The starting design was a helical minibinder of 67 residues, set against an EfeO-type cupredoxin-like domain-containing protein from Pseudomonadota. All structures and binding effects described here were computed, and none was measured.

Target: MKSILIFLLLSLFSFQAYAGPGADIGKVGEAKDVQKVIRVQMYDNYFKPTSYKIKAGQTVKFIVENKGQFVHEFNIGTEPQHLKHQPEMAEMTMMGILYPEYIDKDKMMEMAKMNPSMKHSHGNSLLLEPGEKGELIWQFSDNQEILVACNVPGHYEDGMVNEVTIR

Starting design: MEEALERARELARELVDEASAQEFPAILAAAILQEFPGIDDRSFSKVIKEGRGEFKRLKREREAARR

Folding the sequences together gives this model.
Amino acid sequence: MKSILIFLLLSLFSFQAYAGPGADIGKVGEAKDVQKVIRVQMYDNYFKPTSYKIKAGQTVKFIVENKGQFVHEFNIGTEPQHLKHQPEMAEMTMMGILYPEYIDKDKMMEMAKMNPSMKHSHGNSLLLEPGEKGELIWQFSDNQEILVACNVPGHYEDGMVNEVTIR
Amino acid sequence: MEEALERARELARELVDEASAQEFPAILAAAILQEFPGIDDRSFSKVIKEGRGEFKRLKREREAARR
Repeated sequence: MKSILIFLLLSLFSFQAYAGPGADIGKVGEAKDVQKVIRVQMYDNYFKPTSYKIKAGQTVKFIVENKGQFVHEFNIGTEPQHLKHQPEMAEMTMMGILYPEYIDKDKMMEMAKMNPSMKHSHGNSLLLEPGEKGELIWQFSDNQEILVACNVPGHYEDGMVNEVTIR
Repeated sequence: MEEALERARELARELVDEASAQEFPAILAAAILQEFPGIDDRSFSKVIKEGRGEFKRLKREREAARR
């Protein structure tokens, strides 16, 4: 009978460890809830500003402009999320969708229709050609491991990744 | 985790002369996810950092040897 009791305790101990805020980075925010606006410039291969100070639960509007000569991404995620995204970005390059200086947007749209998992925009990122501007509204969680990064092949390794301080 | 760390170092050795610094990170990440599908996020990040570090070290050694 002791084995049954130990088994039950193990089951209770493993109960829905989903409660942690681990990889949860927040959600798409609504314009009416915006509490802070941050203007971001992307250059080859860095961001300005280089750090971001945000309150847990805060809804932030990012106004992002690519001022460089290469395609860049503004992506909100944890380091593992960025690293897992990089093979997806490399695949877009191999498929003739993503080039150093432009995006074949017709081909990207066609692939997104045929394979929804290849859809780049999930509300937490912008992928911009030189000279393009975009907006992203994000309601941050309390996750302390969030980074902003560019996952265009090679750019993360060049240091195009910056801390987000959540308080 | 030790198996994935060694695999990352092995890939770096195998590909240092075949892949560019821009190509290797994605190849490494794809291989680790495919071969170790249950890997947790913290372990994955550590493994990728190890593989990238080894690749860079080997590239530097190759460059130094050509002088």

The binder lay with its second and third helices against a helical stretch of the target. From helix 2, Ala29 and Ala30 met target Pro87, and Leu33 met target Lys84. From helix 3, Phe44 covered target Pro80, Leu83 and Lys84, while Ile48 rested on that same leucine. Binder Asp41, Lys49 and Arg52 formed salt bridges with target Lys84, Glu79 and Glu157, respectively. Each mutant was built on the best design so far, called the baseline, and compared with it.

## Gln22→Gly and Ala26→Thr

Binder Gln22, in the loop before helix 2, lay against target Gly154, and Ala26, within that helix, grazed target Gln86, Pro87 and Ala90. By the model's reckoning, the double mutant was a weaker binder than the baseline. It could not be placed reliably on the target. Glycine may have loosened the loop, or the branched threonine may have suited the helix poorly.

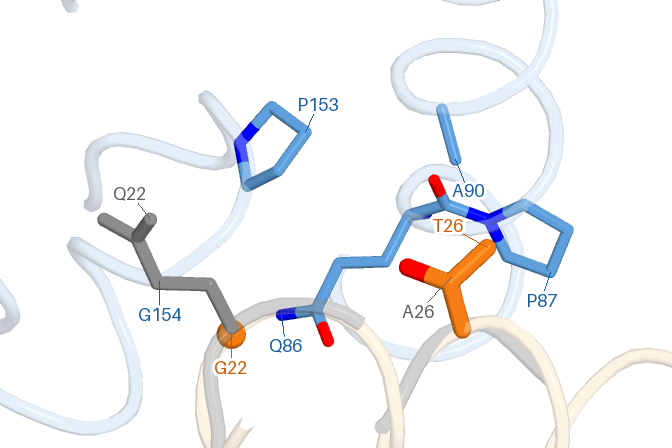
Ala26→Thr and Gln22→Gly overlaid on the earlier pose near target Gln86, Pro87, Ala90, Pro153 and Gly154, with old side chains gray, new ones orange and target residues blue. These views use one predicted model apiece and draw its polar contacts as dashes; the discussion ignores those that don't recur across predictions.

## Phe44→Tyr and Arg52→Lys

Binder Phe44 covered target Pro80, Leu83 and Lys84, and Arg52 paired with target Glu157. The predicted effect on binding was strongly unfavorable, and no dependable pose emerged. Both mutations look conservative, but tyrosine brings a hydroxyl to a largely nonpolar patch, and lysine has less reach than arginine. Either could have been responsible.

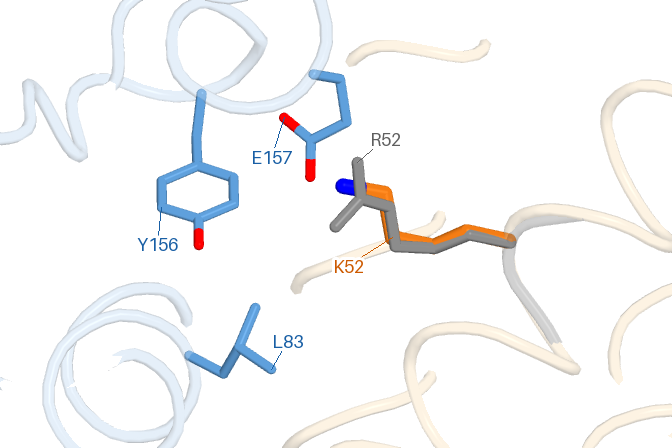
Arg52→Lys overlaid on the earlier pose near target Leu83, Tyr156 and Glu157.

## Ala26→Gly

The binder's Ala26 made only glancing contact with target Gln86, Pro87 and Ala90. According to the structural model, this mutation alone greatly decreased binding, leaving the binder's placement uncertain. Losing the methyl group probably cost both a close fit and some helix stability. Glycine and threonine are both poorer helix formers than alanine, which would fit the first mutant too.

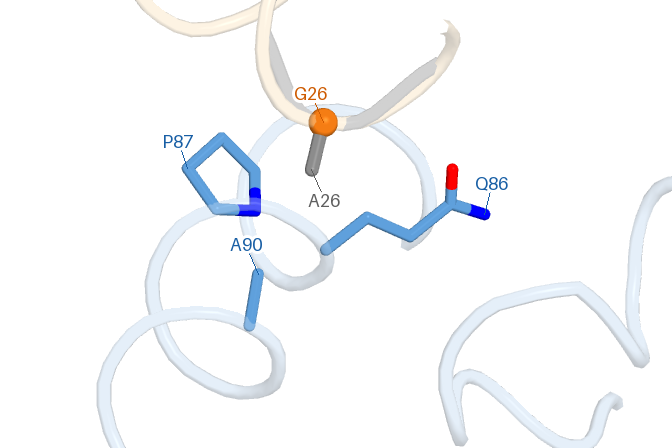
Ala26→Gly overlaid on the earlier pose near target Gln86, Pro87 and Ala90.

## Ala21→Arg and Gln22→Asn

In the binder's loop, Ala21 had no lasting contact with the target, and Gln22 touched target Gly154. The model judged this mutant a much stronger binder, and it became the baseline. Arg21 still made no consistent contact, while Asn22 lay against both target Pro153 and Gly154. The shorter amide may have fitted that target loop more closely, though an indirect effect of the arginine could not be excluded.

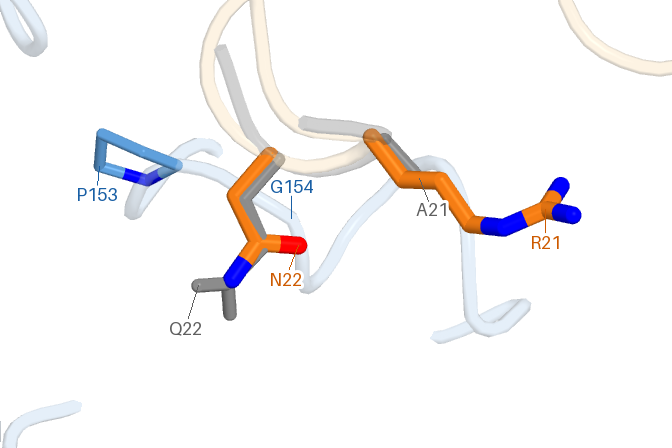
Gln22→Asn and Ala21→Arg with target Pro153 and Gly154.

## Asn22→Gln and Arg52→His

Binder Asn22 touched target Pro153 and Gly154, and Arg52 held its salt bridge to target Glu157. For predicted binding, the pair was highly unfavorable. The model found no convincing arrangement of the complex. Restoring glutamine may have undone part of the previous gain, and the short, mostly neutral histidine may have fitted poorly beside the glutamate.

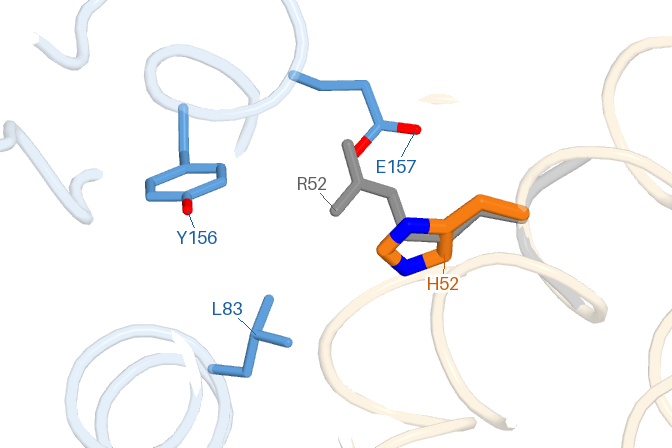
Arg52→His overlaid on the earlier pose near target Leu83, Tyr156 and Glu157.

## Leu33→Phe and Phe44→Leu

Binder Leu33 and Phe44 both leaned on target Lys84, with Phe44 also reaching target Pro80 and Leu83. In the structural model, swapping them sharply decreased binding, and no trustworthy pose remained. The binder's composition was unchanged, which suggests that shape mattered: a ring might crowd position 33, while leucine might leave a gap at 44.

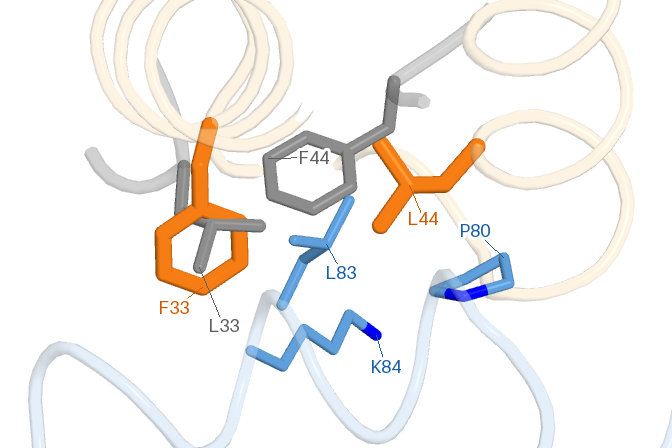
Phe44→Leu and Leu33→Phe with target Pro80, Leu83 and Lys84.

## Pro25→Leu and Arg52→Asp

Binder Pro25, early in helix 2, sat against target Glu157, the salt-bridge partner of binder Arg52. By the model's estimate, this mutant bound far more weakly than the baseline. Its position on the target was unresolved. Aspartate could have repelled the glutamate, and replacing the rigid proline could have disturbed the start of the helix.

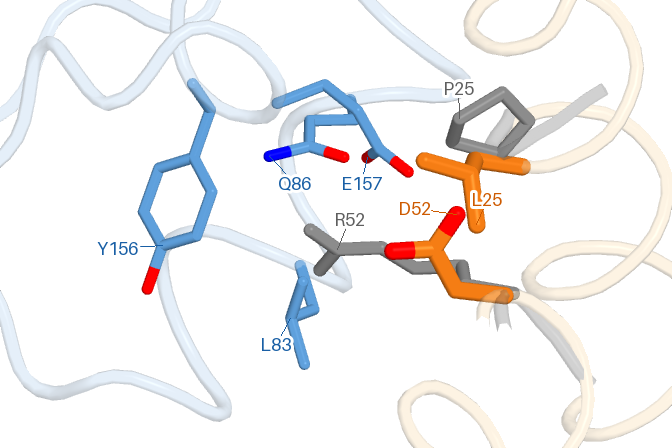
Arg52→Asp and Pro25→Leu overlaid on the earlier pose near target Leu83, Gln86, Tyr156 and Glu157.

## Leu33→Ala and Arg52→Glu

Binder Leu33 rested on target Lys84, and Arg52 offered a positive charge to target Glu157. The computed effect on binding was very unfavorable, with no reliable docking. Alanine would cover less of the lysine's hydrocarbon stem, and glutamate would bring like charges together. The mutant did not separate these possible costs.

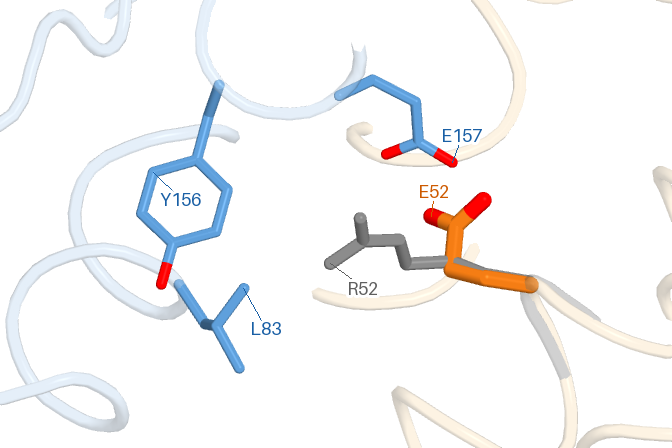
Arg52→Glu overlaid on the earlier pose near target Leu83, Tyr156 and Glu157.

## Pro25→Tyr and Arg52→His

Binder Pro25 and Arg52 both contacted target Glu157. According to the model, these mutations reduced binding severely, and the binder had no well-defined placement. A bulky tyrosine may not have fitted where the compact proline had been. Histidine had now appeared in two poor mutants, but always alongside another mutation, so its own effect stayed unknown.

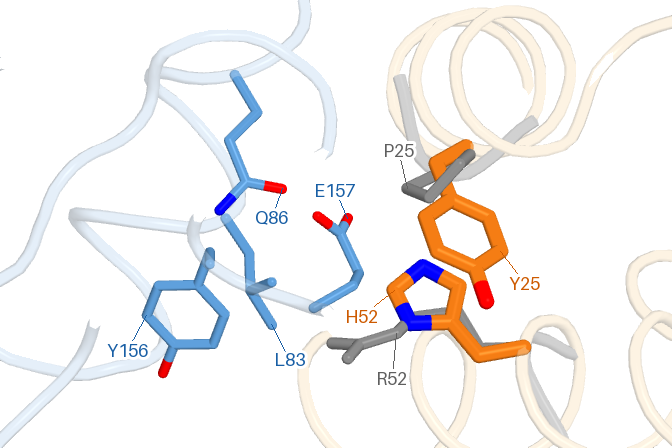
Arg52→His and Pro25→Tyr with target Leu83, Gln86, Tyr156 and Glu157.

## Ala30→Pro and Arg52→Ile

Binder Ala30 lay against target Pro87, and Arg52 was paired with target Glu157. The model rated this mutant a much weaker binder than the baseline and could not settle on a pose. Proline within a helix removes a backbone hydrogen bond and tends to kink it. Damage to helix 2 was therefore a plausible cause, whatever the isoleucine contributed.

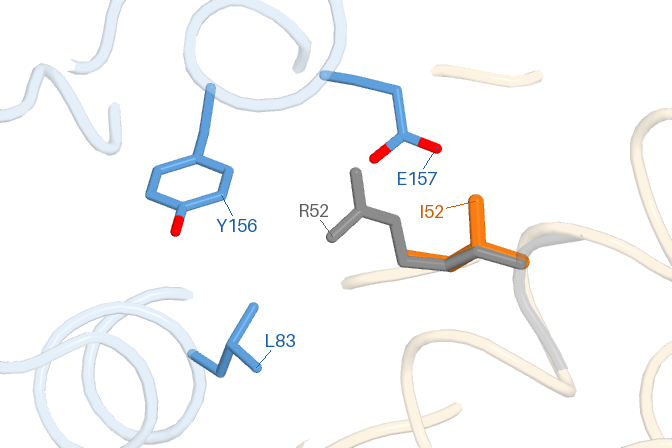
Arg52→Ile overlaid on the earlier pose near target Leu83, Tyr156 and Glu157.

## Asp41→Glu

Binder Asp41, in helix 3, touched target Pro80 and formed a salt bridge with target Lys84. Lengthening it was predicted to be strongly unfavorable for binding. The binder adopted a different pose, in which Glu41 lay against target Leu83 and Lys84 without the salt bridge or the proline contact. Since the charge was unchanged, the site apparently depended on aspartate's shorter reach.

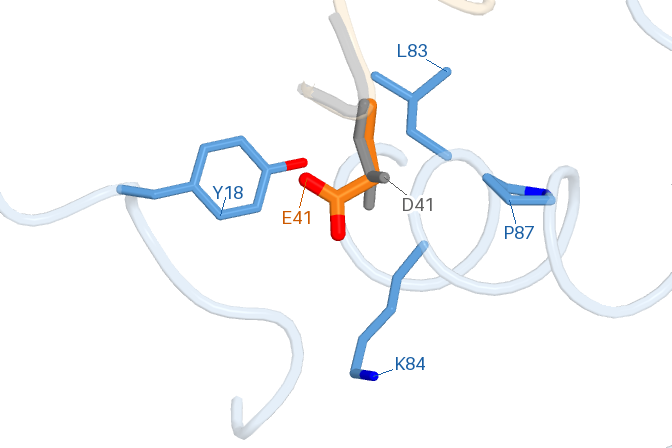
Asp41→Glu, with the old binder laid onto the new pose, near target Tyr18, Leu83, Lys84 and Pro87.

## Asn22→Ala and Arg52→Val

Binder Asn22 lay against target Pro153 and Gly154, and Arg52 bridged to target Glu157. According to the structural model, the two mutations increased binding, and this mutant became the baseline. Ala22 and Val52 only brushed those same partners. The pose shifted, and binder Lys49 now nestled against target Glu79 as well as pairing with its charge.

Smaller side chains may have let the binder settle better, though neither mutation could be credited alone. The salt bridge to target Glu157 was evidently dispensable here, so its loss need not explain the earlier results at binder position 52.

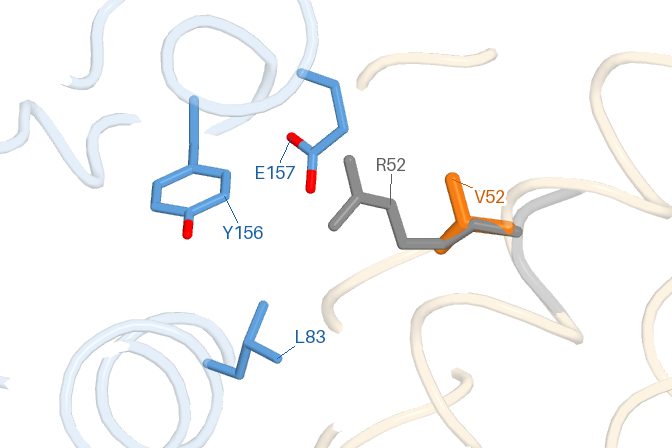
Arg52→Val with target Leu83, Tyr156 and Glu157.

## Leu33→Gln and Lys49→Arg

Binder Leu33 leaned on target Lys84, while Lys49 had both close contact and a salt bridge with target Glu79. By the model's reckoning, this mutant was a far weaker binder than the baseline. Gln33 still touched the target lysine, and Arg49 kept the salt bridge but lost the close packing. Such modest contact changes did not explain so large a drop, although polar glutamine may have been a poor substitute for leucine.

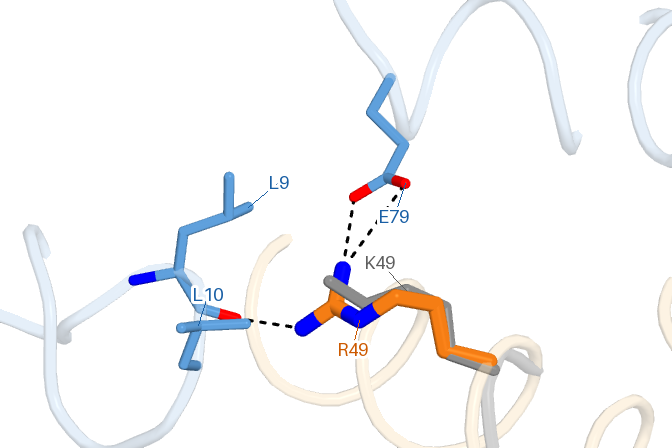
Lys49→Arg, with the old binder laid onto the new pose, near target Leu9, Leu10 and Glu79.

## Ser45→Val

Binder Ser45, in helix 3, only skimmed target Glu79, Pro80 and Leu83. The predicted effect on binding was favorable, and Val45 was carried into the baseline. The valine made firm contact with all of those residues. The pose shifted again, and binder Lys49 gave up its close packing against target Glu79 while keeping the salt bridge. Replacing a small polar group with a larger nonpolar one probably filled spare room beside the target's proline and leucine.

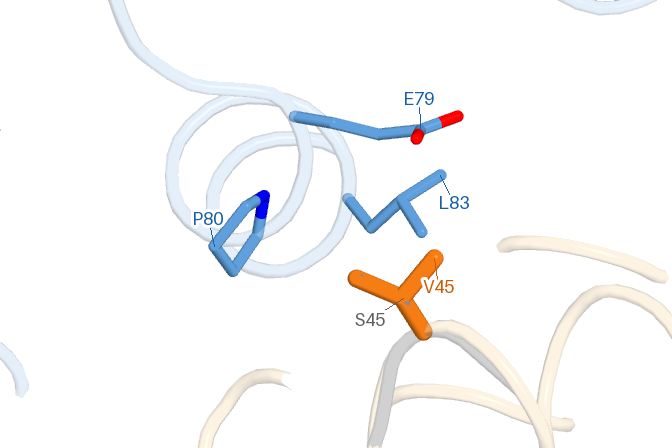
Ser45→Val, with the old binder laid onto the new pose, near target Glu79, Pro80 and Leu83.

## Leu33→Tyr and Lys56→Arg

Binder Leu33 now touched target Tyr18 as well as Lys84 and made a backbone hydrogen bond to that tyrosine. Binder Lys56, in helix 3, grazed target Glu157. In the model, the mutations decreased binding greatly, and no credible pose was found. The aromatic ring may have been too large for position 33, as suspected with phenylalanine, though Arg56 could also have contributed.

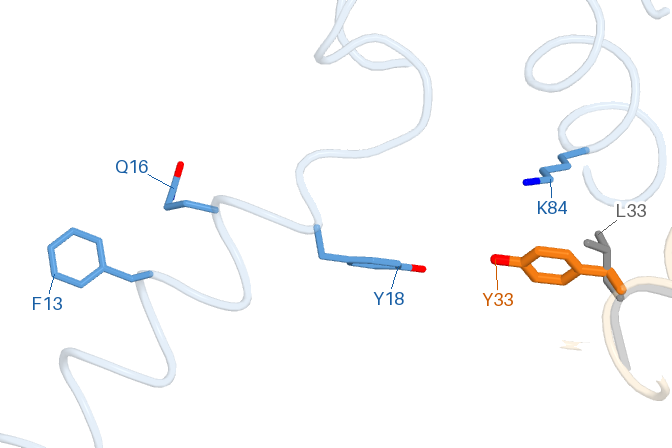
Leu33→Tyr with target Phe13, Gln16, Tyr18 and Lys84.

## Ser20→Val

Binder Ser20 sat in a loop with no persistent target contact. The model scored the mutant as a weaker binder than the baseline, and it was not kept. Val20 formed no lasting contact either, so the contacts did not account for the result. A branched side chain may have changed the loop's preferred shape.

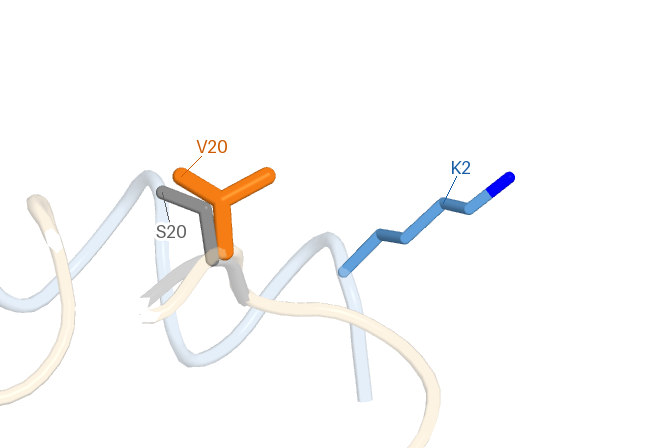
Ser20→Val with target Lys2.

## The resulting design

The best design was the Ser45→Val mutant, which differed from the start by Ala21→Arg, Gln22→Ala, Ser45→Val and Arg52→Val. It was predicted to bind far better than the starting design, and its interface was modelled with confidence.

Final design: MEEALERARELARELVDEASRAEFPAILAAAILQEFPGIDDRSFVKVIKEGVGEFKRLKREREAARR

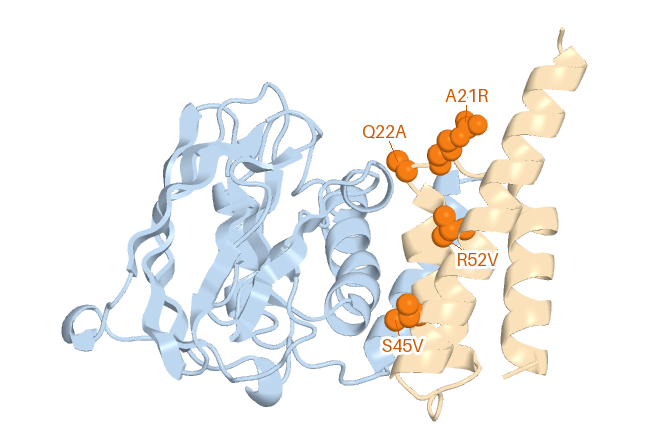
The whole final complex, with the target pale blue, the binder pale orange and side chains that differ from the start shown as orange spheres.

The predictions favored close nonpolar coverage of the target's helical face. On binder helix 3, Phe44 met target Leu83 and Lys84, Val45 met target Glu79, Pro80 and Leu83, and Ile48 also covered that leucine. On helix 2, they favored compact side chains: binder Pro25 against target Glu157, Ala26 against target Gln86, and Ala29 and Ala30 against target Pro87. Binder Leu33, beside target Tyr18 and Lys84, seemed worth keeping, although its replacements were all tested in pairs.

The preferred charges were a short aspartate at binder position 41 for target Lys84 and a lysine at 49 for target Glu79. Target Glu157 needed no salt bridge when binder positions 22 and 52 were both small. The clearest things to avoid in the binder were glycine at 26, glutamate at 41 and, less severely, valine at 20. Paired mutations also cautioned against proline at 30, bulky residues at 25, aromatic rings at 33, replacing Phe44 and placing an acid at 52.